# Fitting a nanobody to the helical face of RelE1

The surface this nanobody covers on toxin RelE1, from Caulobacter vibrioides, is mostly helical and edged by strands, with hydrophobic side chains lying beside acidic ones. Every structure and change in binding here is computed, not measured.

The target sequence: MTFTVLVSVRAKRDFNRLIVWLVERDPRAAARLGPLLEAALDSLTEAPSRGRSVGPTTREISIPFGQSAYVIRYRLLGSSVHVTRIWHGLEQR

The starting nanobody: QLQLVESGGGLVQAGGSMRLSCAASRNIRYNLMGWHRQAPGKQRELVAKIFGGSTDYADSVKGRFTISRDNTKNTVYLQMNSLKVEDTAVYYCAASLRYLGVAYWGQGTQVTVSS

Predicted structure:
């Protein structure tokens, strides 16, 4: 079954904030983050259930990055994946 | 940041052909890649875009221009045939992430078509 992945305005803003922060500290790492998260998002079209359940319709996947990770939170509703938040693993949720 | 560098522009006679290149500083597999142009006194307009195997063109260039890419070289091309004076513009390469929607622009390359 193939799922439609939709990324919310809030999640896009989360990503932009994370990139701006990372660019100032490690530009090479910043260049790698976008492609990495895009690959993770694309994987949700095929296997959205692989994410850890954090609510009735809500799941998270963790994407390793250096000594930490980025987290994508999404709702799984029918054949649609609604990405709601993206944050660094050490951020306040 | 993704950096984009255009090349291949210059002077060409009407009816001629030219190929523009856009070299990306990193992998562009997941990017929507596009060419835009801005003629003197006009707003920047989309010319062509490509994602995966899907392409789309402005009506004014359909049938004359072809966008393509080589992911192993992180490069996007614009083949321009049957060039007209009205194709004269600065041509810009652009990239967006498919899902995350961030746009990046190159510096532009001048294309001048003489009659």
């Amino acid at each position: 079954m193939t799922f439609t992945v939709l990324v919310s305005v809030r999640a896009k803003r989360d990503f932009n904030r994370l990139i701006v922060w990372l660019v100032e500290r490690d530009p090479r790492a910043a260049a790698r983050l976008g492609p990495l998260l895009e690959a993770a998002l694309d994987s949700l079209t095929e296997a959205p259930s692989r994410g850890r359940s954090v609510g009735p319709t809500t799941r998270e996947i963790s994407i390793p990055f250096g000594q930490s990770a980025y987290v994508i939170r999404y709702r799984l509703l029918g054949s649609s994946v609604h990405v709601t938040r993206i944050w660094h693993g050490l951020e306040q949720r | 940041q993704l950096q984009l560098v255009e090349s291949g522009g210059g002077l060409v006679q009407a009816g001629g052909s030219m190929r523009l290149s856009c070299a990306a500083s990193r992998n562009i597999r997941y990017n929507l890649m596009g060419w835009h142009r801005q003629a003197p006194g006009k707003q920047r307009e989309l010319v062509a875009k490509i994602f995966g195997g899907s392409t789309d063109y402005a009506d004014s260039v359909k049938g004359r221009f072809t966008i393509s890419r080589d992911n192993t070289k992180n490069t996007v091309y614009l083949q321009m045939n049957s060039l007209k004076v009205e194709d004269t513009a600065v041509y810009y390469c652009a990239a967006s992430l498919r899902y995350l929607g961030v746009a990046y622009w190159g510096q532009g390359t001048q294309v001048t078509v003489s009659s």

Numbering runs sequentially along each chain, not by an antibody scheme, and edits always name binder residues. Initially, the binder's CDR3 loop lays L97, R98, Y99 and L100 around target E38, while R26 and Y30 of CDR1 touch target A31 and A39, respectively.

## CDR1 and CDR3 along the helix

Binder N31 and L32 have no stable partners, while Y99 lies against target V5, E38, L41 and D42, hydrogen-bonding to the last. Might you tell me whether N31Y/L32I/Y99F makes a weaker binder? Not weaker; it is predicted to be stronger, and all three edits carry forward. Y31 meets target P35 and bonds to the backbone of target A31, while F99 keeps the packing but loses the D42 bond. The new CDR1 contacts may help, though no edit is isolated.

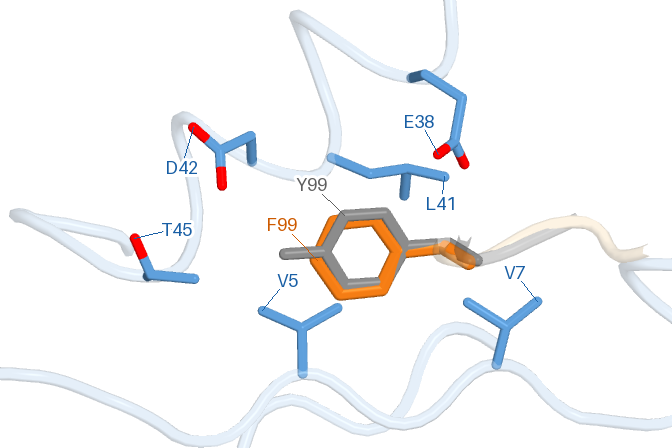
Y99F beside target V5, E38, L41 and D42, with the old side chain gray, the new one orange and target residues blue. Here and below, any dashes link polar atoms that lie close in one sampled model; the description keeps to bonds found in a majority of the models.

Binder L97 rests on target F15, G34 and E38. Is L97G beneficial, detrimental or neutral? Neutral in the prediction, so leucine stays. Glycine only grazes E38, but the binder shifts and its R29 forms a salt bridge with target D42, perhaps compensating.

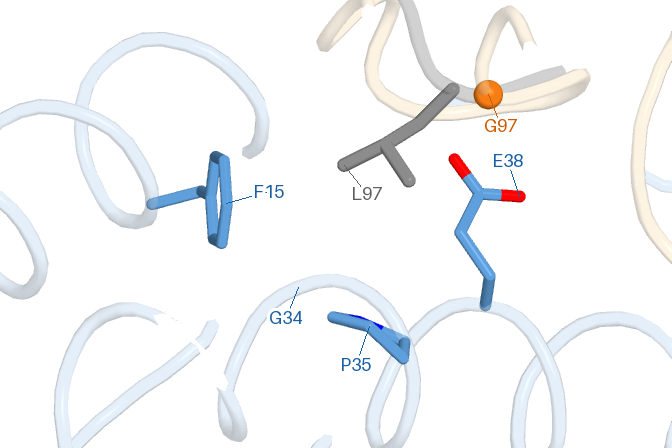
L97G beside target F15, G34, P35 and E38.

Binder Y30 now leans on target P35. Does Y30I sacrifice binding strength? Predicted strength probably does fall, and the edit is dropped. Isoleucine still touches P35, so its own contacts offer no explanation.

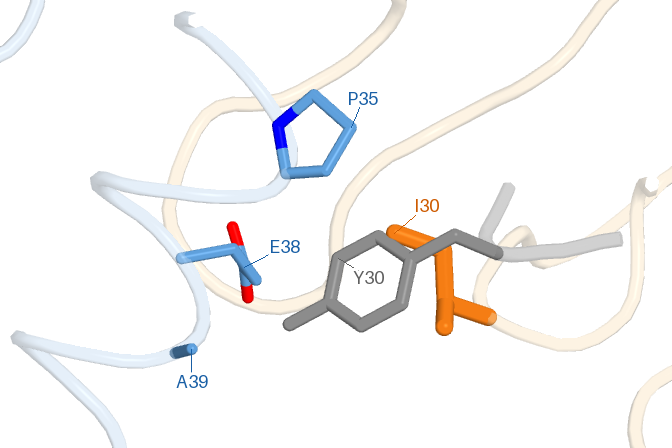
Y30I beside target P35, E38 and A39.

Binder M33 has no lasting contact, while L97 covers target F15, G34 and E38. Does M33I/L97G reduce binding? No, modelled binding holds, though neither edit is kept. I33 finds no partner and the binder shifts as with glycine alone, suggesting that M33I matters little.

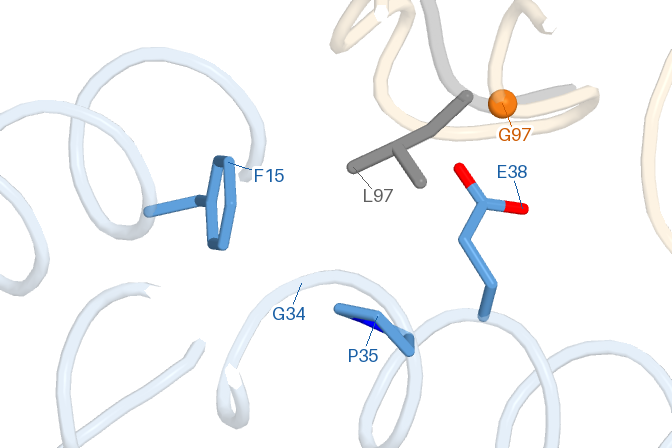
L97G, from the paired edit, beside target F15, G34 and E38.

Binder Y30 and Y31 both touch target P35, and Y31 bonds to the backbone of target A31. Does Y30K/Y31M weaken binding? Yes, it is predicted to, so both tyrosines stay. Neither replacement holds a contact, possibly because flexible chains settle against proline less readily than aromatic rings do.

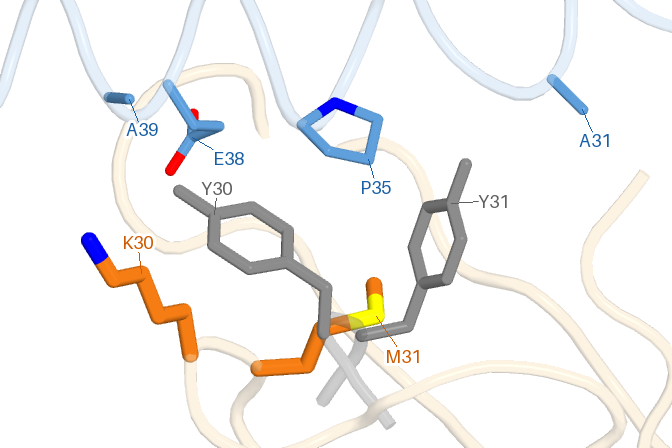
Y30K/Y31M beside target A31, P35, E38 and A39.

## Around the target's acidic pair, E38 and D42

Binder Y30 touches target P35, while G52 in CDR2 has no regular partner. Would you say Y30I/G52R makes a weaker binder? A stronger one, the prediction says, and it becomes the best design so far. R52 forms a salt bridge with target D42, and I30 moves onto target E38 and A39. Since Y30I alone probably hurts, the new charge pair is the likely source of the gain, perhaps together with the repositioned isoleucine.

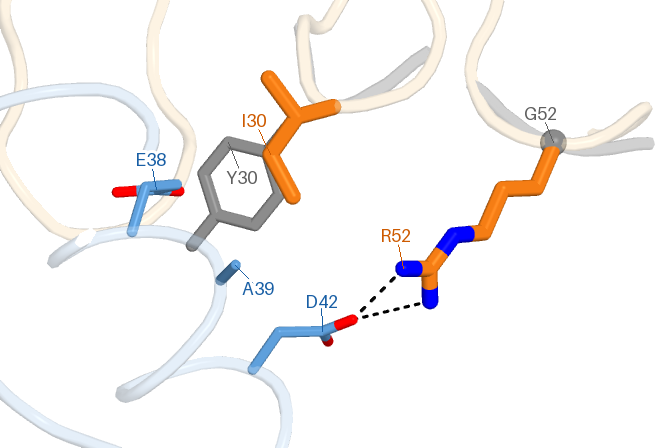
Y30I/G52R beside target E38, A39 and D42, with the old binder laid onto the new pose.

Binder L97 now touches target G34 and E38, and F99 spans target V5, E38, L41 and D42. Does L97H/F99S help, harm or change nothing? It slightly harms predicted binding and is set aside. H97 and S99 bond to the backbone of target E38 and V5, respectively, but the binder shifts and its R98 loses its bonds to target E38 and D42. The new bonds may partly repay those losses.

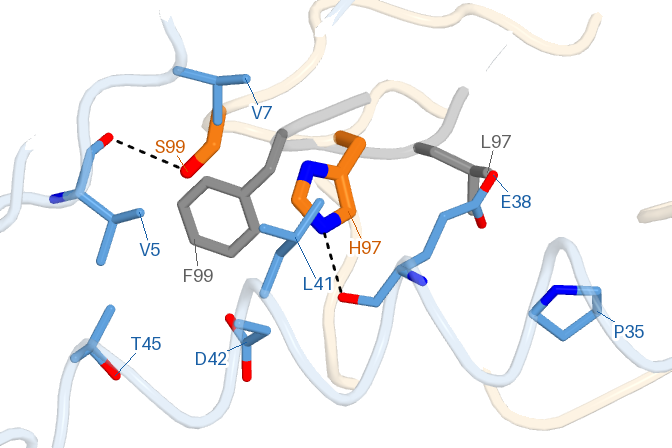
L97H/F99S beside target V5, E38, L41 and D42.

Binder Y31 now only brushes target P35, F99 sits against target V5, E38, L41 and D42, and A103 has no firm contact. Does Y31F/F99Y/A103E sacrifice strength? No, computed strength is preserved, and the best design so far stands. Y99 adds a hydrogen bond to D42, F31 and E103 add no contacts, and binder V102 leaves target F15. Gains and losses may cancel.

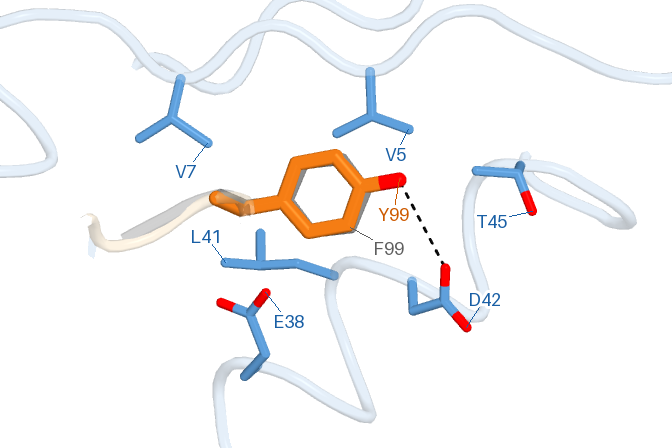
F99Y beside target V5, E38, L41 and D42.

Binder I30 lies on target E38 and A39, and F99 occupies the same patch as before. Does I30T/F99Y reduce binding? Yes, predicted binding falls, and the pair is discarded. Y99 again bonds to target D42, but T30 hardly reaches target P35 and binder R52 loses its salt bridge. Smaller, polar threonine may fail to hold the loops in place.

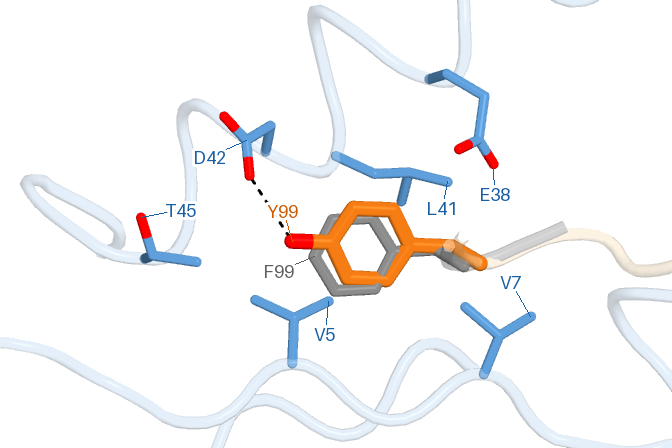
F99Y amid target V5, V7, E38, L41, D42 and T45.

Binder R98, F99 and L100 all bond through their backbones to target E38. R98 also pairs with target D42, and L100 nestles against target F15, G34, L37 and L41. Does R98H/F99W/L100H weaken binding? Yes, severely in the prediction, and nothing is kept. No reliable pose emerges, so contacts cannot tell us which edit is responsible.

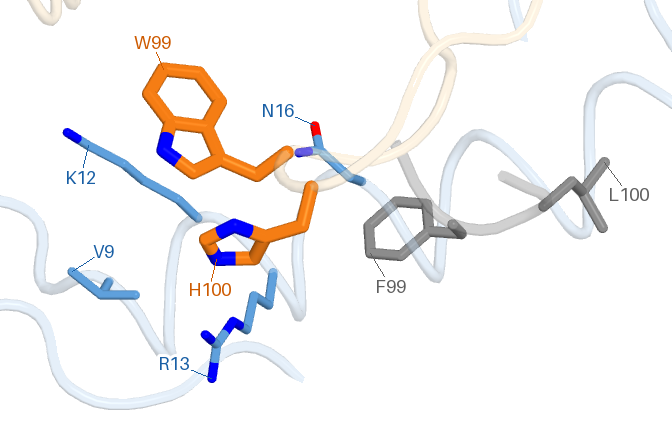
F99W/L100H near target V9, K12, R13 and N16, with the old binder laid onto the new pose.

Binder I30 contacts target E38 and A39, while Y31 skims target P35. Could you tell me whether I30F/Y31F makes a weaker binder? Yes, a far weaker one as modelled, so it is left behind. F30 touches A39 but not E38, F31 settles on P35, and binder L100 loses target G34 and L37. Since Y31F appeared in a neutral step, a poor fit at position 30 is the likelier cause.

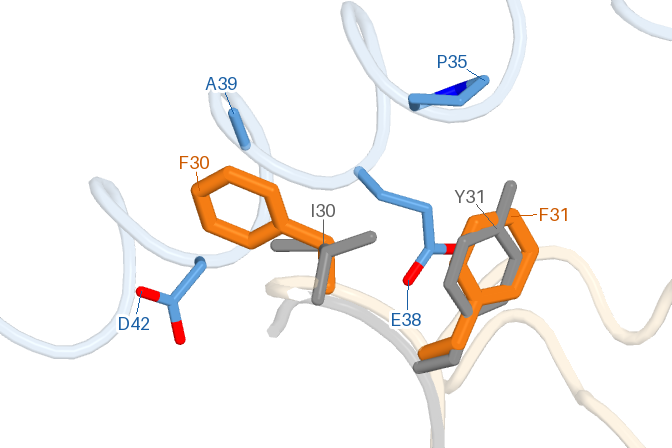
I30F/Y31F beside target P35, E38, A39 and D42.

## CDR3 between helix and strand

Binder L97 sits against target G34 and E38. Is L97H alone beneficial, detrimental or neutral? Detrimental, by prediction, so leucine remains. Histidine bonds to the backbone of E38, but binder R98 and F99 lose their backbone bonds to that residue, apparently a poor exchange.

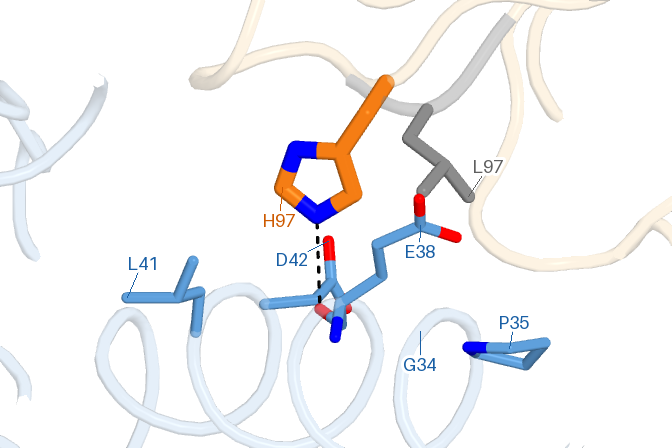
L97H beside target G34, P35, E38, L41 and D42.

Take the same leucine, on target G34 and E38. Does L97N sacrifice strength? Yes, a great deal of predicted strength, and the edit is rejected. A polar amide may suit this spot badly, but the pose is too uncertain to show why.

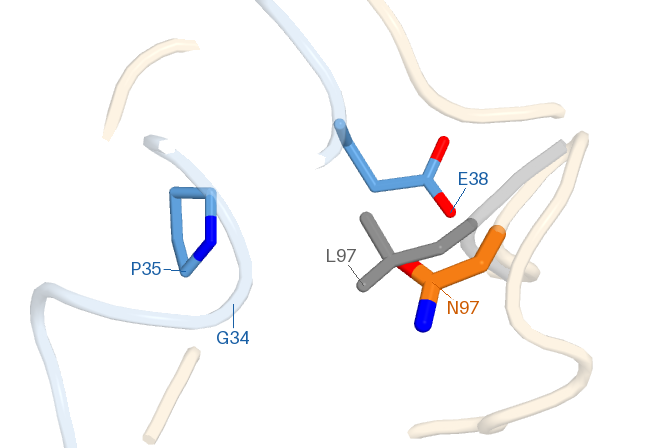
L97N beside target G34, P35 and E38.

Binder F99 presses on target V5, E38, L41 and D42. Does F99Y alone reduce binding? No, it increases computed binding, giving the best design so far. Tyrosine keeps the packing and adds a hydrogen bond to D42, while binder Y31 gains contact with target P35. The hydroxyl plausibly helps in this setting, which suggests that companion edits masked its benefit earlier.

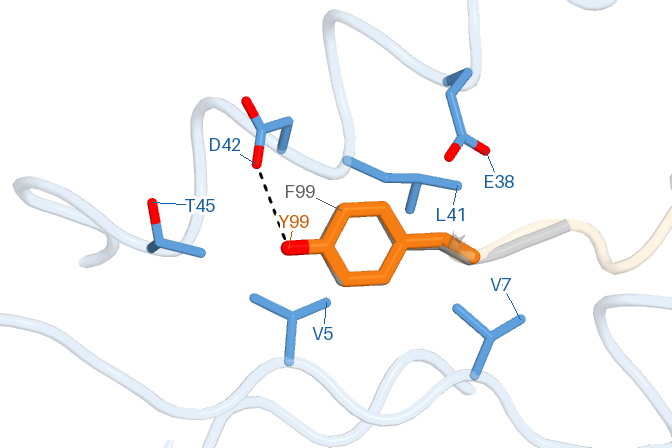
The single edit F99Y beside target V5, E38, L41 and D42.

Binder L97 still touches target G34 and E38. Does L97W weaken binding? Yes, predicted binding drops sharply, and the edit is not kept. Tryptophan reaches target F15 and P35 as well, but binder I30 loses target E38 and A39, and Y31 loses P35. The bulky ring seems to gain its contacts at the expense of CDR1.

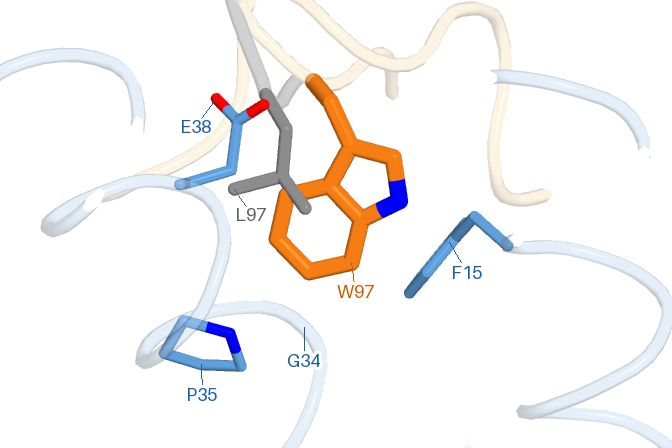
L97W beside target F15, G34, P35 and E38.

Binder R52 and R98 both pair with target D42, while L100 fills the patch around target F15, L37 and L41. Do you suppose R52Y/R98Y/L100R makes a weaker binder? Yes, it is predicted to be far weaker and is discarded. In a different pose, Y52 meets target V23 and P27, Y98 lies on target F15, I19, G34 and E38, and R100 scarcely reaches target N16. Removing both salt bridges while putting a charge at a hydrophobic position probably undoes the original fit.

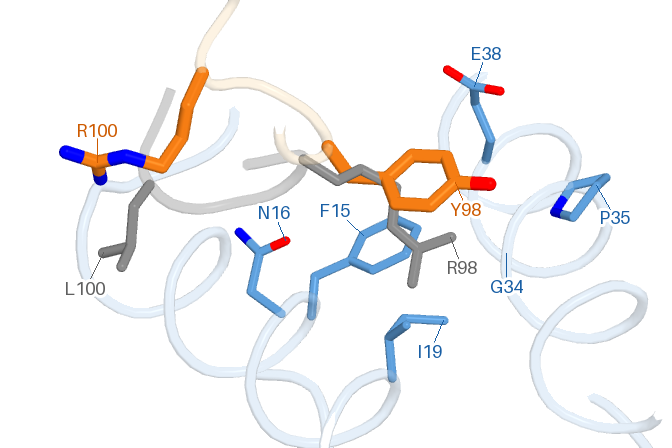
R98Y/L100R near target F15, N16, I19 and E38, with the old binder laid onto the new pose.

Binder L97 contacts target G34 and E38, and Y99 offers its hydroxyl to target D42. Would you call L97G/Y99F beneficial, detrimental or neutral? Beneficial in the prediction, and both edits are kept. G97 makes only glancing contact with E38, F99 gives up the D42 bond but reaches target V7, and binder I30 and Y104 gain target D42 and P35, respectively. Glycine may let the loop settle differently. Neither edit is favored alone in the earlier comparisons, so the gain appears to depend on context.

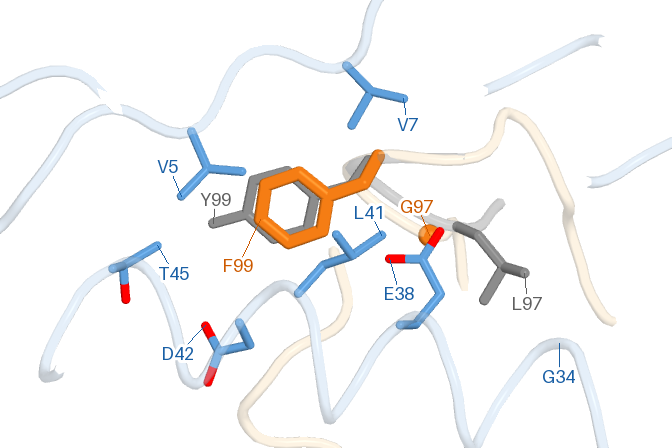
L97G/Y99F beside target V5, V7, G34, E38, L41 and D42.

## The whole interface

That step gives the best design overall, predicted to bind far better than the start. It carries Y30I/N31Y/L32I/G52R/L97G/Y99F.

Its sequence: QLQLVESGGGLVQAGGSMRLSCAASRNIRIYIMGWHRQAPGKQRELVAKIFRGSTDYADSVKGRFTISRDNTKNTVYLQMNSLKVEDTAVYYCAASGRFLGVAYWGQGTQVTVSS

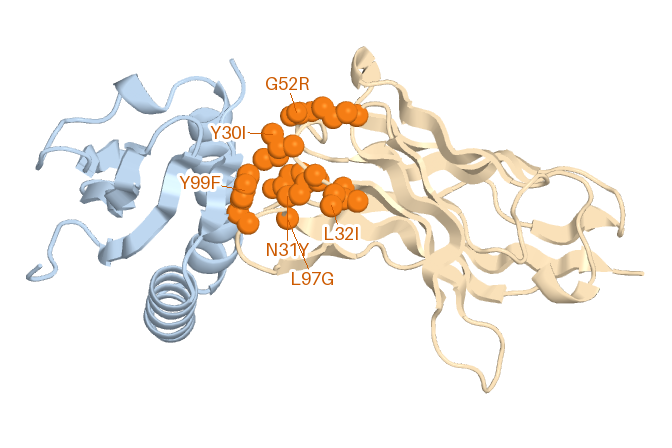
The final complex, with the target pale blue, the binder pale orange and side chains that differ from the start as orange spheres.

What does this target want from a binder? The predictions favor a CDR3 whose backbone at positions 98 to 100 hydrogen-bonds to target E38, with arginines at binder positions 52 and 98 pairing with target D42. They favor phenylalanine or tyrosine at 99, depending on its neighbors, against target V5 and L41, and leucine at 100 against target F15 and L37, although 98 and 100 are only ever changed in groups. Alongside binder R52, isoleucine suits position 30, and position 97 accepts leucine or glycine, with glycine doing best together with F99.

The predictions argue against histidine, asparagine or tryptophan at 97, against the combinations carrying lysine, threonine or phenylalanine at 30, and against replacing several of the core salt-bridging and hydrophobic residues at once.